# Swapping side chains on a minibinder for a tunicamycin resistance protein

The target is an ATP-binding tunicamycin resistance protein from Ktedonobacterales, or possibly one domain of it. Its site spans several helices and loops, mixing aromatic side chains with many charged ones. The binder has 69 residues and three helices.

Target: MIILINGSFAVGKTTTAELLVQRLYHSMLYDPEVVGAGLAHIARSIEKFEDFQDLTAWRPLVVETARVLKQVYGRTLVMPMTIWHRPYFEEITAGLRQVDPQLYHFCLTAREETLYARLEQRQHEHTVESLAWIRERFQRCLAAFESPAFATHIPTDEKSPAEIVEEILCQIR

Starting binder: GSELRERFLRLRRYLRRLLRGNDLALFFLEDYFNHNYGDDDDDEDAYTDENFRRFLSFGFQLVDVFVFR

Predicted structure:
């Protein structure tokens, strides 16, 4: 099984993925955005980018890493990532489906005000530029995730991480 | 000019504060900054609005990966 936990910046996708791994027999966390940070370092003299996901090697490397992890460990992969650009989402999911045809995608959603409340709780000192960037990013994710291409949506407003994990567990059975 | 460079330095200081205590994230931030904008004070072509957006995006991706969960 491969389980994608998608969602906007600060929606809690990694926390949900970690709790899900604790509940799933014979599973492991695979965070492809950590691969992106490493790839950005490797390719720093070769390719300019704005987003890790725009790096030419990132999308194929995400798939090939999943293949190797499946071959070596034989575990269910739980993959938290923010992916809002449909062509990249389709490229990755098509590749992952060839690694394991039992592929699930869950998109964690939140209202904009809920997201800002979570950001203020963690860090209340932001620059004007940083707040504008965060707002634009969330609005971009919100608009993209309205598409049925990013089903299945799980609203996270007023839910605990444990409740979100139970919803996911009910759907993968 | 120097005004754009000061924006980059302010953003760098801000991001370093957010990533405080995370040595790996700080390594990626410092490596990115030095490689792209470096110690070459005469390379004013690097301090552009386009490059500022790239730096801002990269920095917040690090925060998302290593700080915001």
């Amino acid at each position: 099984m491969i389980i994608l936990i998608n969602g906007s910046f600060a929606v809690g996708k990694t926390t949900t993925a970690e709790l899900l791994v604790q509940r799933l027999y014979h599973s492991m966390l695979y965070d492809p955005e950590v691969v992106g940070a490493g790839l950005a370092h490797i390719a720093r003299s070769i390719e300019k980018f704005e987003d890790f996901q725009d790096l030419t090697a990132w999308r194929p490397l995400v798939v090939e890493t999943a293949r190797v992890l499946k071959q070596v460990y034989g575990r269910t992969l739980v993959m938290p990532m923010t992916i809002w650009h449909r062509p990249y989402f389709e490229e990755i999911t098509a590749g992952l489906r060839q690694v394991d045809p039992q592929l699930y995608h869950f998109c964690l959603t939140a209202r904009e005000e809920t997201l800002y409340a979570r950001l203020e709780q963690r860090q209340h000192e932001h620059t004007v530029e940083s707040l504008a960037w965060i707002r634009e990013r969330f609005q971009r994710c919100l608009a993209a995730f309205e598409s049925p291409a990013f089903a299945t949506h799980i609203p996270t407003d007023e839910k605990s991480p444990a409740e979100i994990v139970e919803e996911i567990l009910c759907q993968i059975r | 000019g120097s005004e754009l460079r000061e924006r980059f330095l302010r953003l760098r200081r801000y991001l370093r504060r957010l990533l405080r205590g995370n040595d790996l994230a700080l390594f990626f931030l410092e490596d990115y900054f030095n490689h792209n904008y470096g110690d070459d004070d005469d390379d004013e072509d690097a301090y552009t609005d386009e490059n500022f957006r790239r730096f801002l995006s990269f920095g917040f991706q690090l925060v998302d990966v290593f700080v915001f969960r």

Every structure and outcome here is computed by a model, not measured. Each mutant is compared with the parent sequence, meaning the best design so far.

## Q61D

What does an acid do at binder position 61, in helix 3?

Prediction: The mutant ranks about the same, so the parent sequence stays. Glutamine hydrogen-bonds to target D51 and the backbone of target F52. Aspartate loses those bonds and sits near D51's like charge, but forms a salt bridge with target R137, which may compensate.

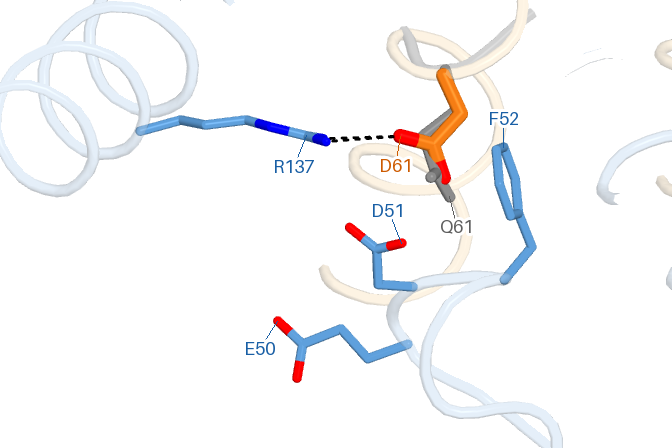
Q61D beside target E50, D51, F52 and R137, with the old side chain gray, the new one orange and target residues blue. Here and below, any dashes link polar atoms that lie close in one sampled model; the text goes by what most predictions agree on, which may be fewer bonds.

## F60I

How does isoleucine compare with the ring at position 60, in helix 3?

Prediction: The rank hardly moves, and the swap is dropped. Phenylalanine touches target F9, S130, W133 and I134, while the smaller isoleucine reaches only F9 and W133. This greasy patch apparently does not require a ring.

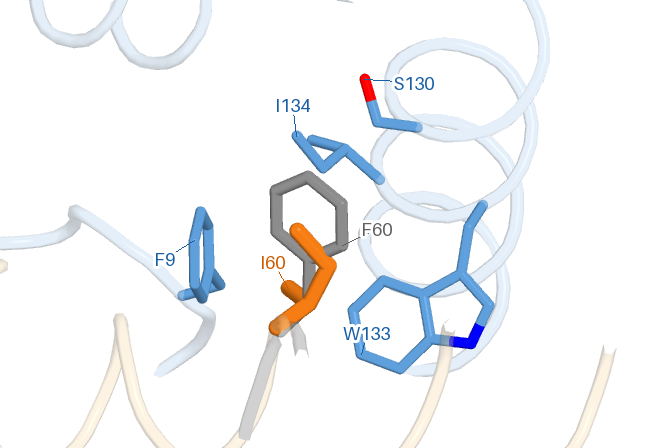
F60I with target F9, S130, W133 and I134.

## Y14R and F60Y

What about arginine in helix 1, together with tyrosine at 60?

Prediction: Binding is expected to be similar, and neither swap is kept. R14 retains tyrosine's contact with target T127 but loses S130 and the hydrogen bond to H126. Y60 holds target S130 and W133 while letting go of F9 and I134. The contacts don't explain why these losses cost so little.

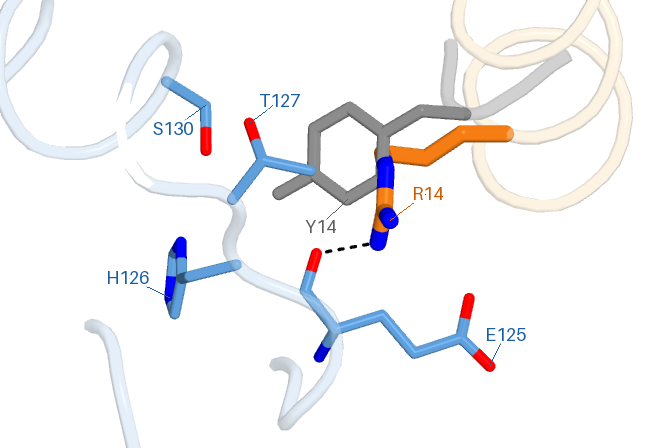
Y14R with target E125, H126, T127 and S130.

## F28Y and N36F

How does helix 2 respond to an added hydroxyl and a new ring?

Prediction: This mutant ranks higher and becomes the parent sequence. Y28 lies against target A37, G38 and H41, just as phenylalanine did. Asparagine 36 had no lasting contact, whereas F36 rests against target R44. Aromatic rings pair well with arginine's flat charged group, a plausible source of the gain, though neither swap is tested alone.

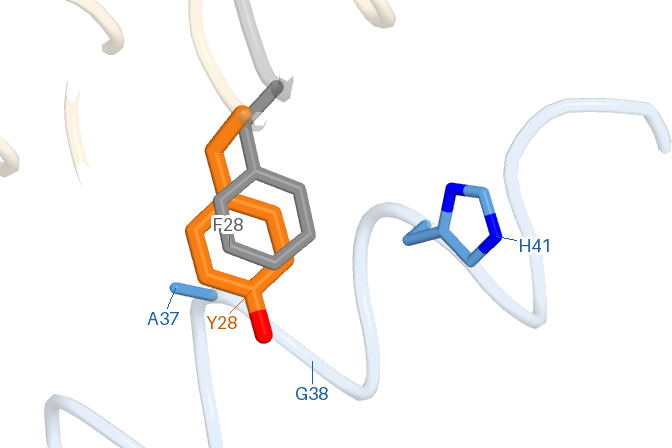
F28Y with target A37, G38 and H41.

## F36I and L62Y

What happens with isoleucine at 36 in helix 2 and tyrosine at 62 in helix 3?

Prediction: The pair is predicted to bind worse and is set aside. I36 loses the ring's contact with target R44. Leucine 62 only grazed target A37 and F52, while Y62 presses against A37 and hydrogen-bonds to its backbone. Binder Y28 meanwhile loses A37 and G38, so the new tyrosine may be crowding it out.

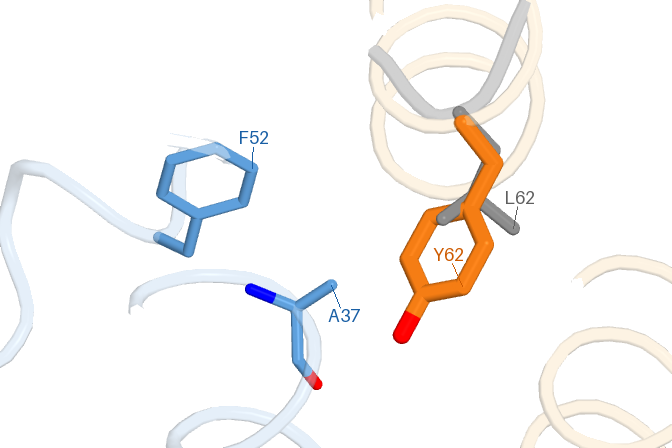
L62Y with target A37 and F52.

## N22D and L62V

And valine at 62, combined with aspartate in the loop after helix 1?

Prediction: By the model, this mutant is less likely to bind, so the parent sequence stands. Asparagine 22 brushed target R122, but aspartate makes no stable contact despite its opposite charge. V62 falls short of target A37 and F52. Leucine may be the best fit of the three sizes at 62, although both alternatives come with another swap.

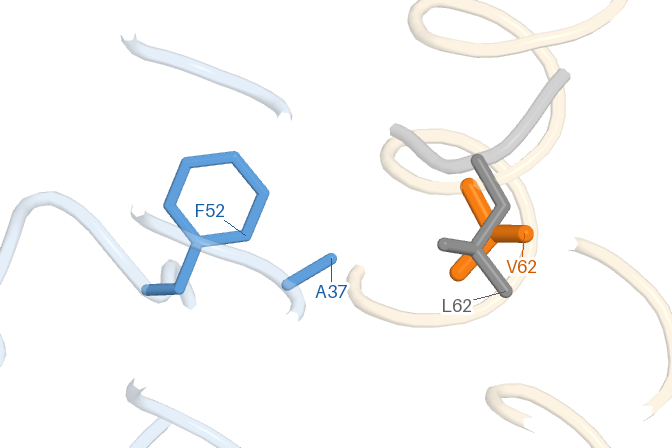
L62V with target A37 and F52.

## R17G and L19F

What do glycine and phenylalanine do in helix 1?

Prediction: They rank lower together and are discarded. Glycine removes R17's salt bridge with target E125 and also tends to loosen helices. F19 loses leucine's faint touch on target R122, and binder Y14 slips off target T127 and S130.

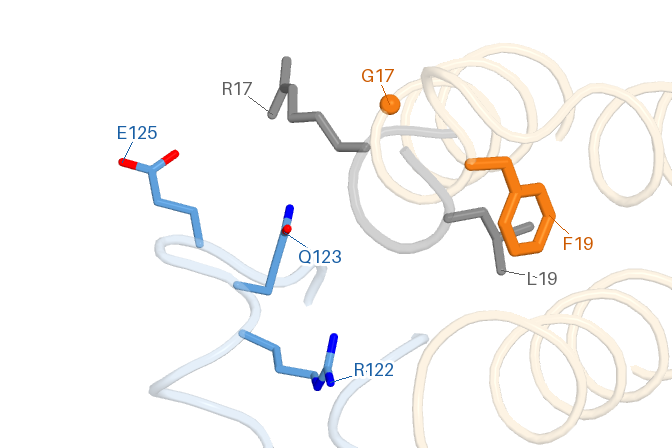
R17G and L19F with target R122, Q123 and E125.

## R17Y and F52L

What if 17 becomes tyrosine while the binder's F52, in helix 3, becomes leucine?

Prediction: Weaker binding is predicted, and the parent sequence is unchanged. Y17 leans on target Q123 but cannot replace the salt bridge with E125. L52 loses the ring's contact with target E129. Both mutants lacking R17 give up that bridge, though their partner swaps could also be responsible.

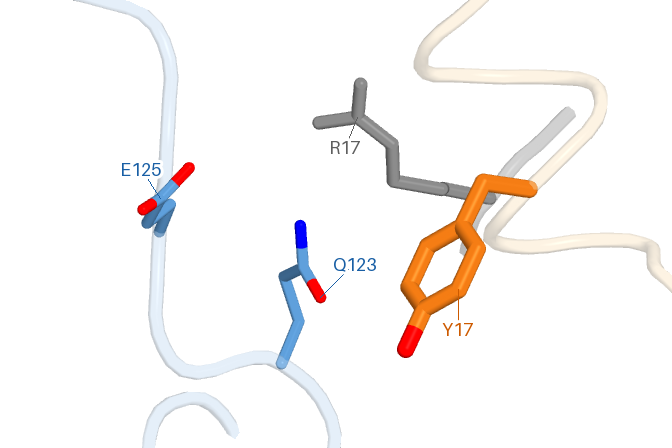
R17Y with target Q123 and E125.

## F58Y and F60M

How do tyrosine and methionine fare in place of two helix 3 phenylalanines?

Prediction: The mutant is more likely to bind, by the model, and both swaps carry forward. Y58 stays against target F49 and F52. M60 keeps target F9, S130, W133 and I134, a set that neither isoleucine nor tyrosine fully covered.

Flexible methionine may let its neighbors settle, since binder Q61 now touches target W133 and binder Y14 hydrogen-bonds to target S130. Binder L18 does lose target R122 and Q123, and the gain cannot be assigned to either swap alone.

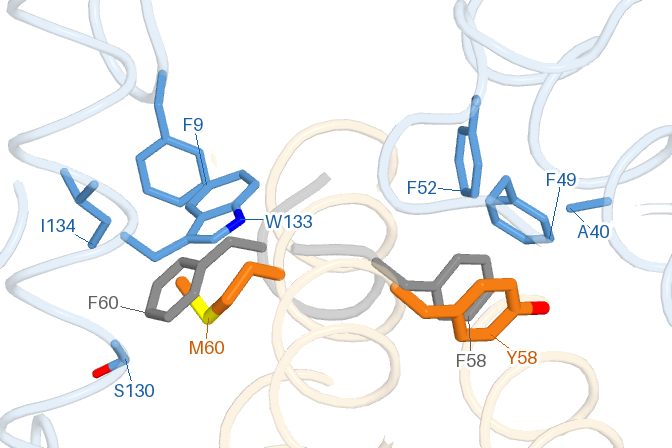
F58Y and F60M with target F9, F49, F52, S130, W133 and I134.

## D31M

What happens when helix 2 trades an acid for methionine?

Prediction: It ranks lower, and aspartate stays. D31 hydrogen-bonds to target H41 and forms a salt bridge with R44. Methionine merely rests against H41, which suggests that this spot needs polar pairing more than greasy bulk.

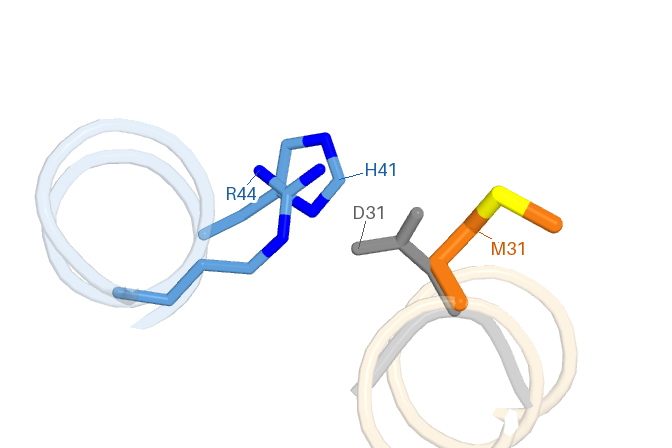
D31M with target H41 and R44.

## D31W and Q61I

What about tryptophan at 31 with isoleucine at 61?

Prediction: This combination is predicted to bind worse and is not kept. Like methionine, W31 touches target H41 without aspartate's hydrogen bond or salt bridge, and binder F27 and Y28 lose H41 too. I61 still meets target F52 and W133 but cannot make glutamine's hydrogen bonds to the backbone of target E50 and F52. Either swap could contribute.

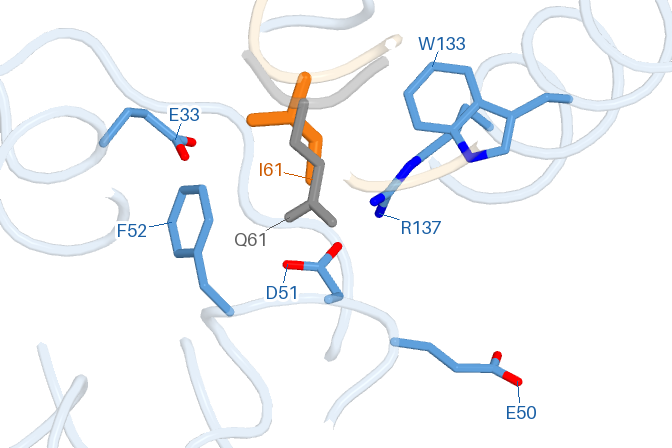
Q61I with target E50, D51, F52 and W133.

## R54A

What does trimming arginine 54, in helix 3, to alanine do?

Prediction: The ranking is essentially level, so the parent sequence remains. Arginine lies against target K48, close to its like charge, while alanine only skims target F49 and E50. Lost contact and relieved repulsion may cancel.

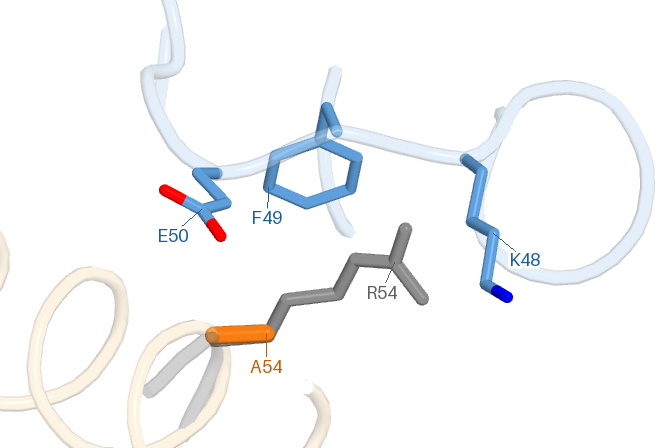
R54A with target K48, F49 and E50.

## L56S

How does serine do at position 56 of helix 3?

Prediction: The model finds it less likely to bind, and leucine is retained. L56 spreads across target E129, S130 and W133, whereas serine hardly reaches E129. A small polar side chain probably leaves this surface uncovered.

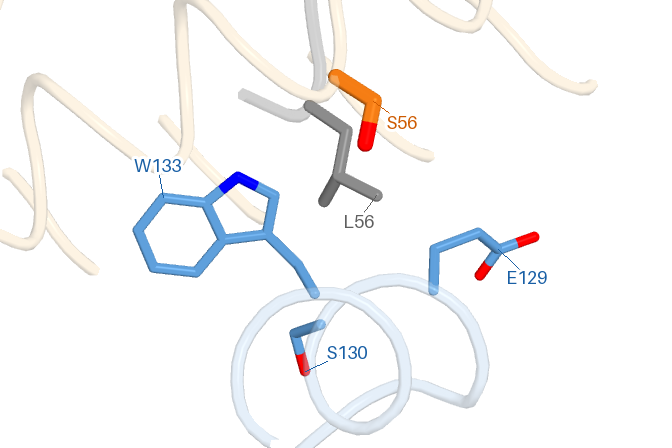
L56S with target E129, S130 and W133.

## F68L

What does leucine do at the end of helix 3?

Prediction: The swap is predicted to bind better and joins the parent sequence. Phenylalanine touched target F9, L119 and R122. Leucine keeps F9 and L119, leaves R122, and adds A10 plus a hydrogen bond from its own backbone to R118. Binder R20 also gains hydrogen bonds with target R122. The smaller side chain seems to fit this corner more closely and leave R122 room to pair.

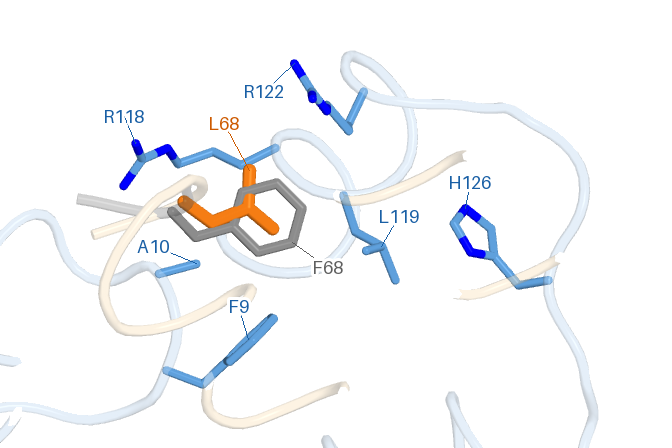
F68L with target F9, A10, R118, L119 and R122.

## F52Y and R54Y

What comes of tyrosines at binder positions 52 and 54?

Prediction: The mutant ranks lower, and neither is adopted. Y52 adds a hydrogen bond to target E129. Y54 keeps target K48 and F49, adds E50 and removes the charge clash. These local gains don't explain the outcome, but farther away, binder L18 and R20 lose their hydrogen bonds with target R122.

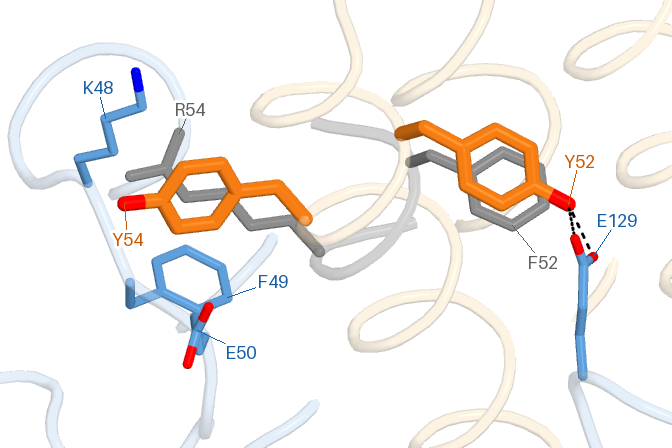
F52Y and R54Y with target K48, F49, E50 and E129.

## L18I and Q61L

How do isoleucine in helix 1 and leucine at 61 work together?

Prediction: They are predicted to bind far worse, so the parent sequence stays. I18 touches target H124, losing leucine's contact with Q123 and its backbone hydrogen bond to R122. Binder R20 loses R122 as well. L61 retains only target F52, giving up D51, W133 and the hydrogen bonds to the target backbone. Disturbing two regions at once may account for the large drop.

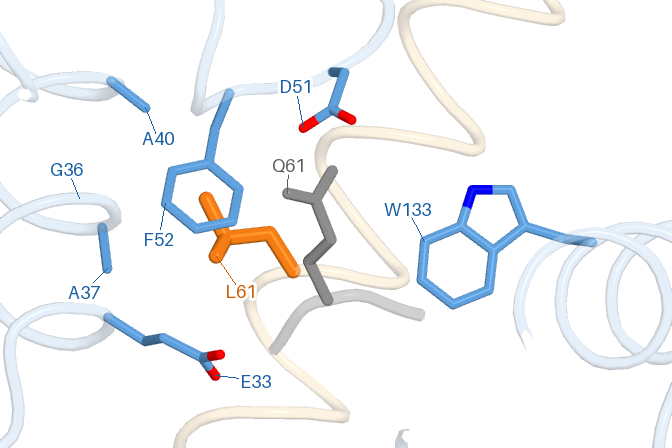
Q61L with target D51, F52 and W133.

## V65T

What does a hydroxyl do at position 65, in helix 3?

Prediction: There is no real change in rank, and valine stays. Threonine has nearly the same shape and touches the same target residues, E33 and V34, so shape may matter more than polarity here.

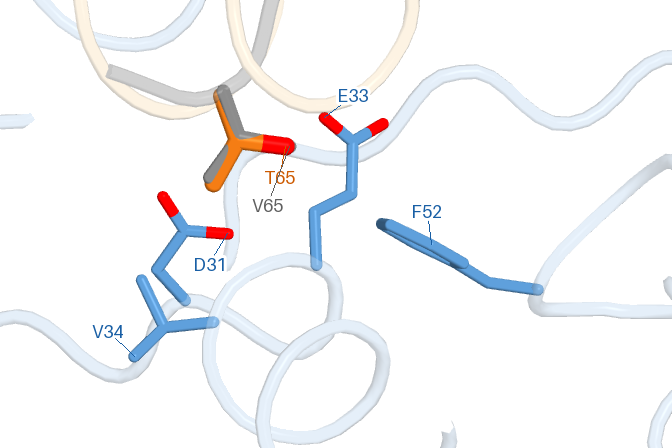
V65T with target E33 and V34.

## The final design

The best design carries F28Y, N36F, F58Y, F60M and F68L. It ranks far higher than the start, and its interface is predicted with confidence.

Final binder: GSELRERFLRLRRYLRRLLRGNDLALFYLEDYFNHFYGDDDDDEDAYTDENFRRFLSYGMQLVDVFVLR

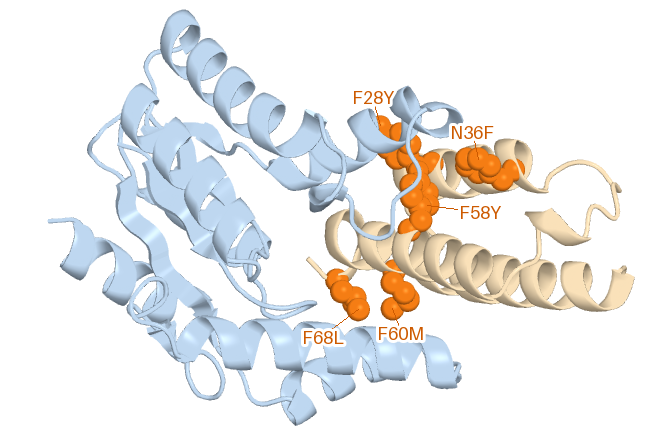
The final complex, with the target pale blue, the binder pale orange and the side chains changed from the start as orange spheres.

## What this target wants from a binder

Along helix 3, the predictions favor well-fitted hydrophobic side chains: leucine at 56 across target E129 and S130, and leucine at 68 against target F9, A10 and L119. Methionine at 60, covering target F9, W133 and I134, is favored together with tyrosine at 58, against target F49 and F52. Position 61 appears to suit a polar residue, since aspartate is tolerated and both mutants with a greasy residue there rank lower, albeit alongside other swaps.

In helix 2, the model favors aspartate at 31 for target H41 and R44. It also prefers the pairing of tyrosine at 28, over target A37, G38 and H41, with phenylalanine at 36, against R44. Around helix 1, it seems to reward the hydrogen bonds that binder L18 and R20 make with target R122.

The predictions argue against replacing the acid at 31 with a hydrophobic residue or shrinking 56 to serine. Changes at 17, 18, 52 and 62 also look risky, though the evidence comes only from paired swaps. Alanine at 54 and threonine at 65 are tolerated, with no predicted benefit.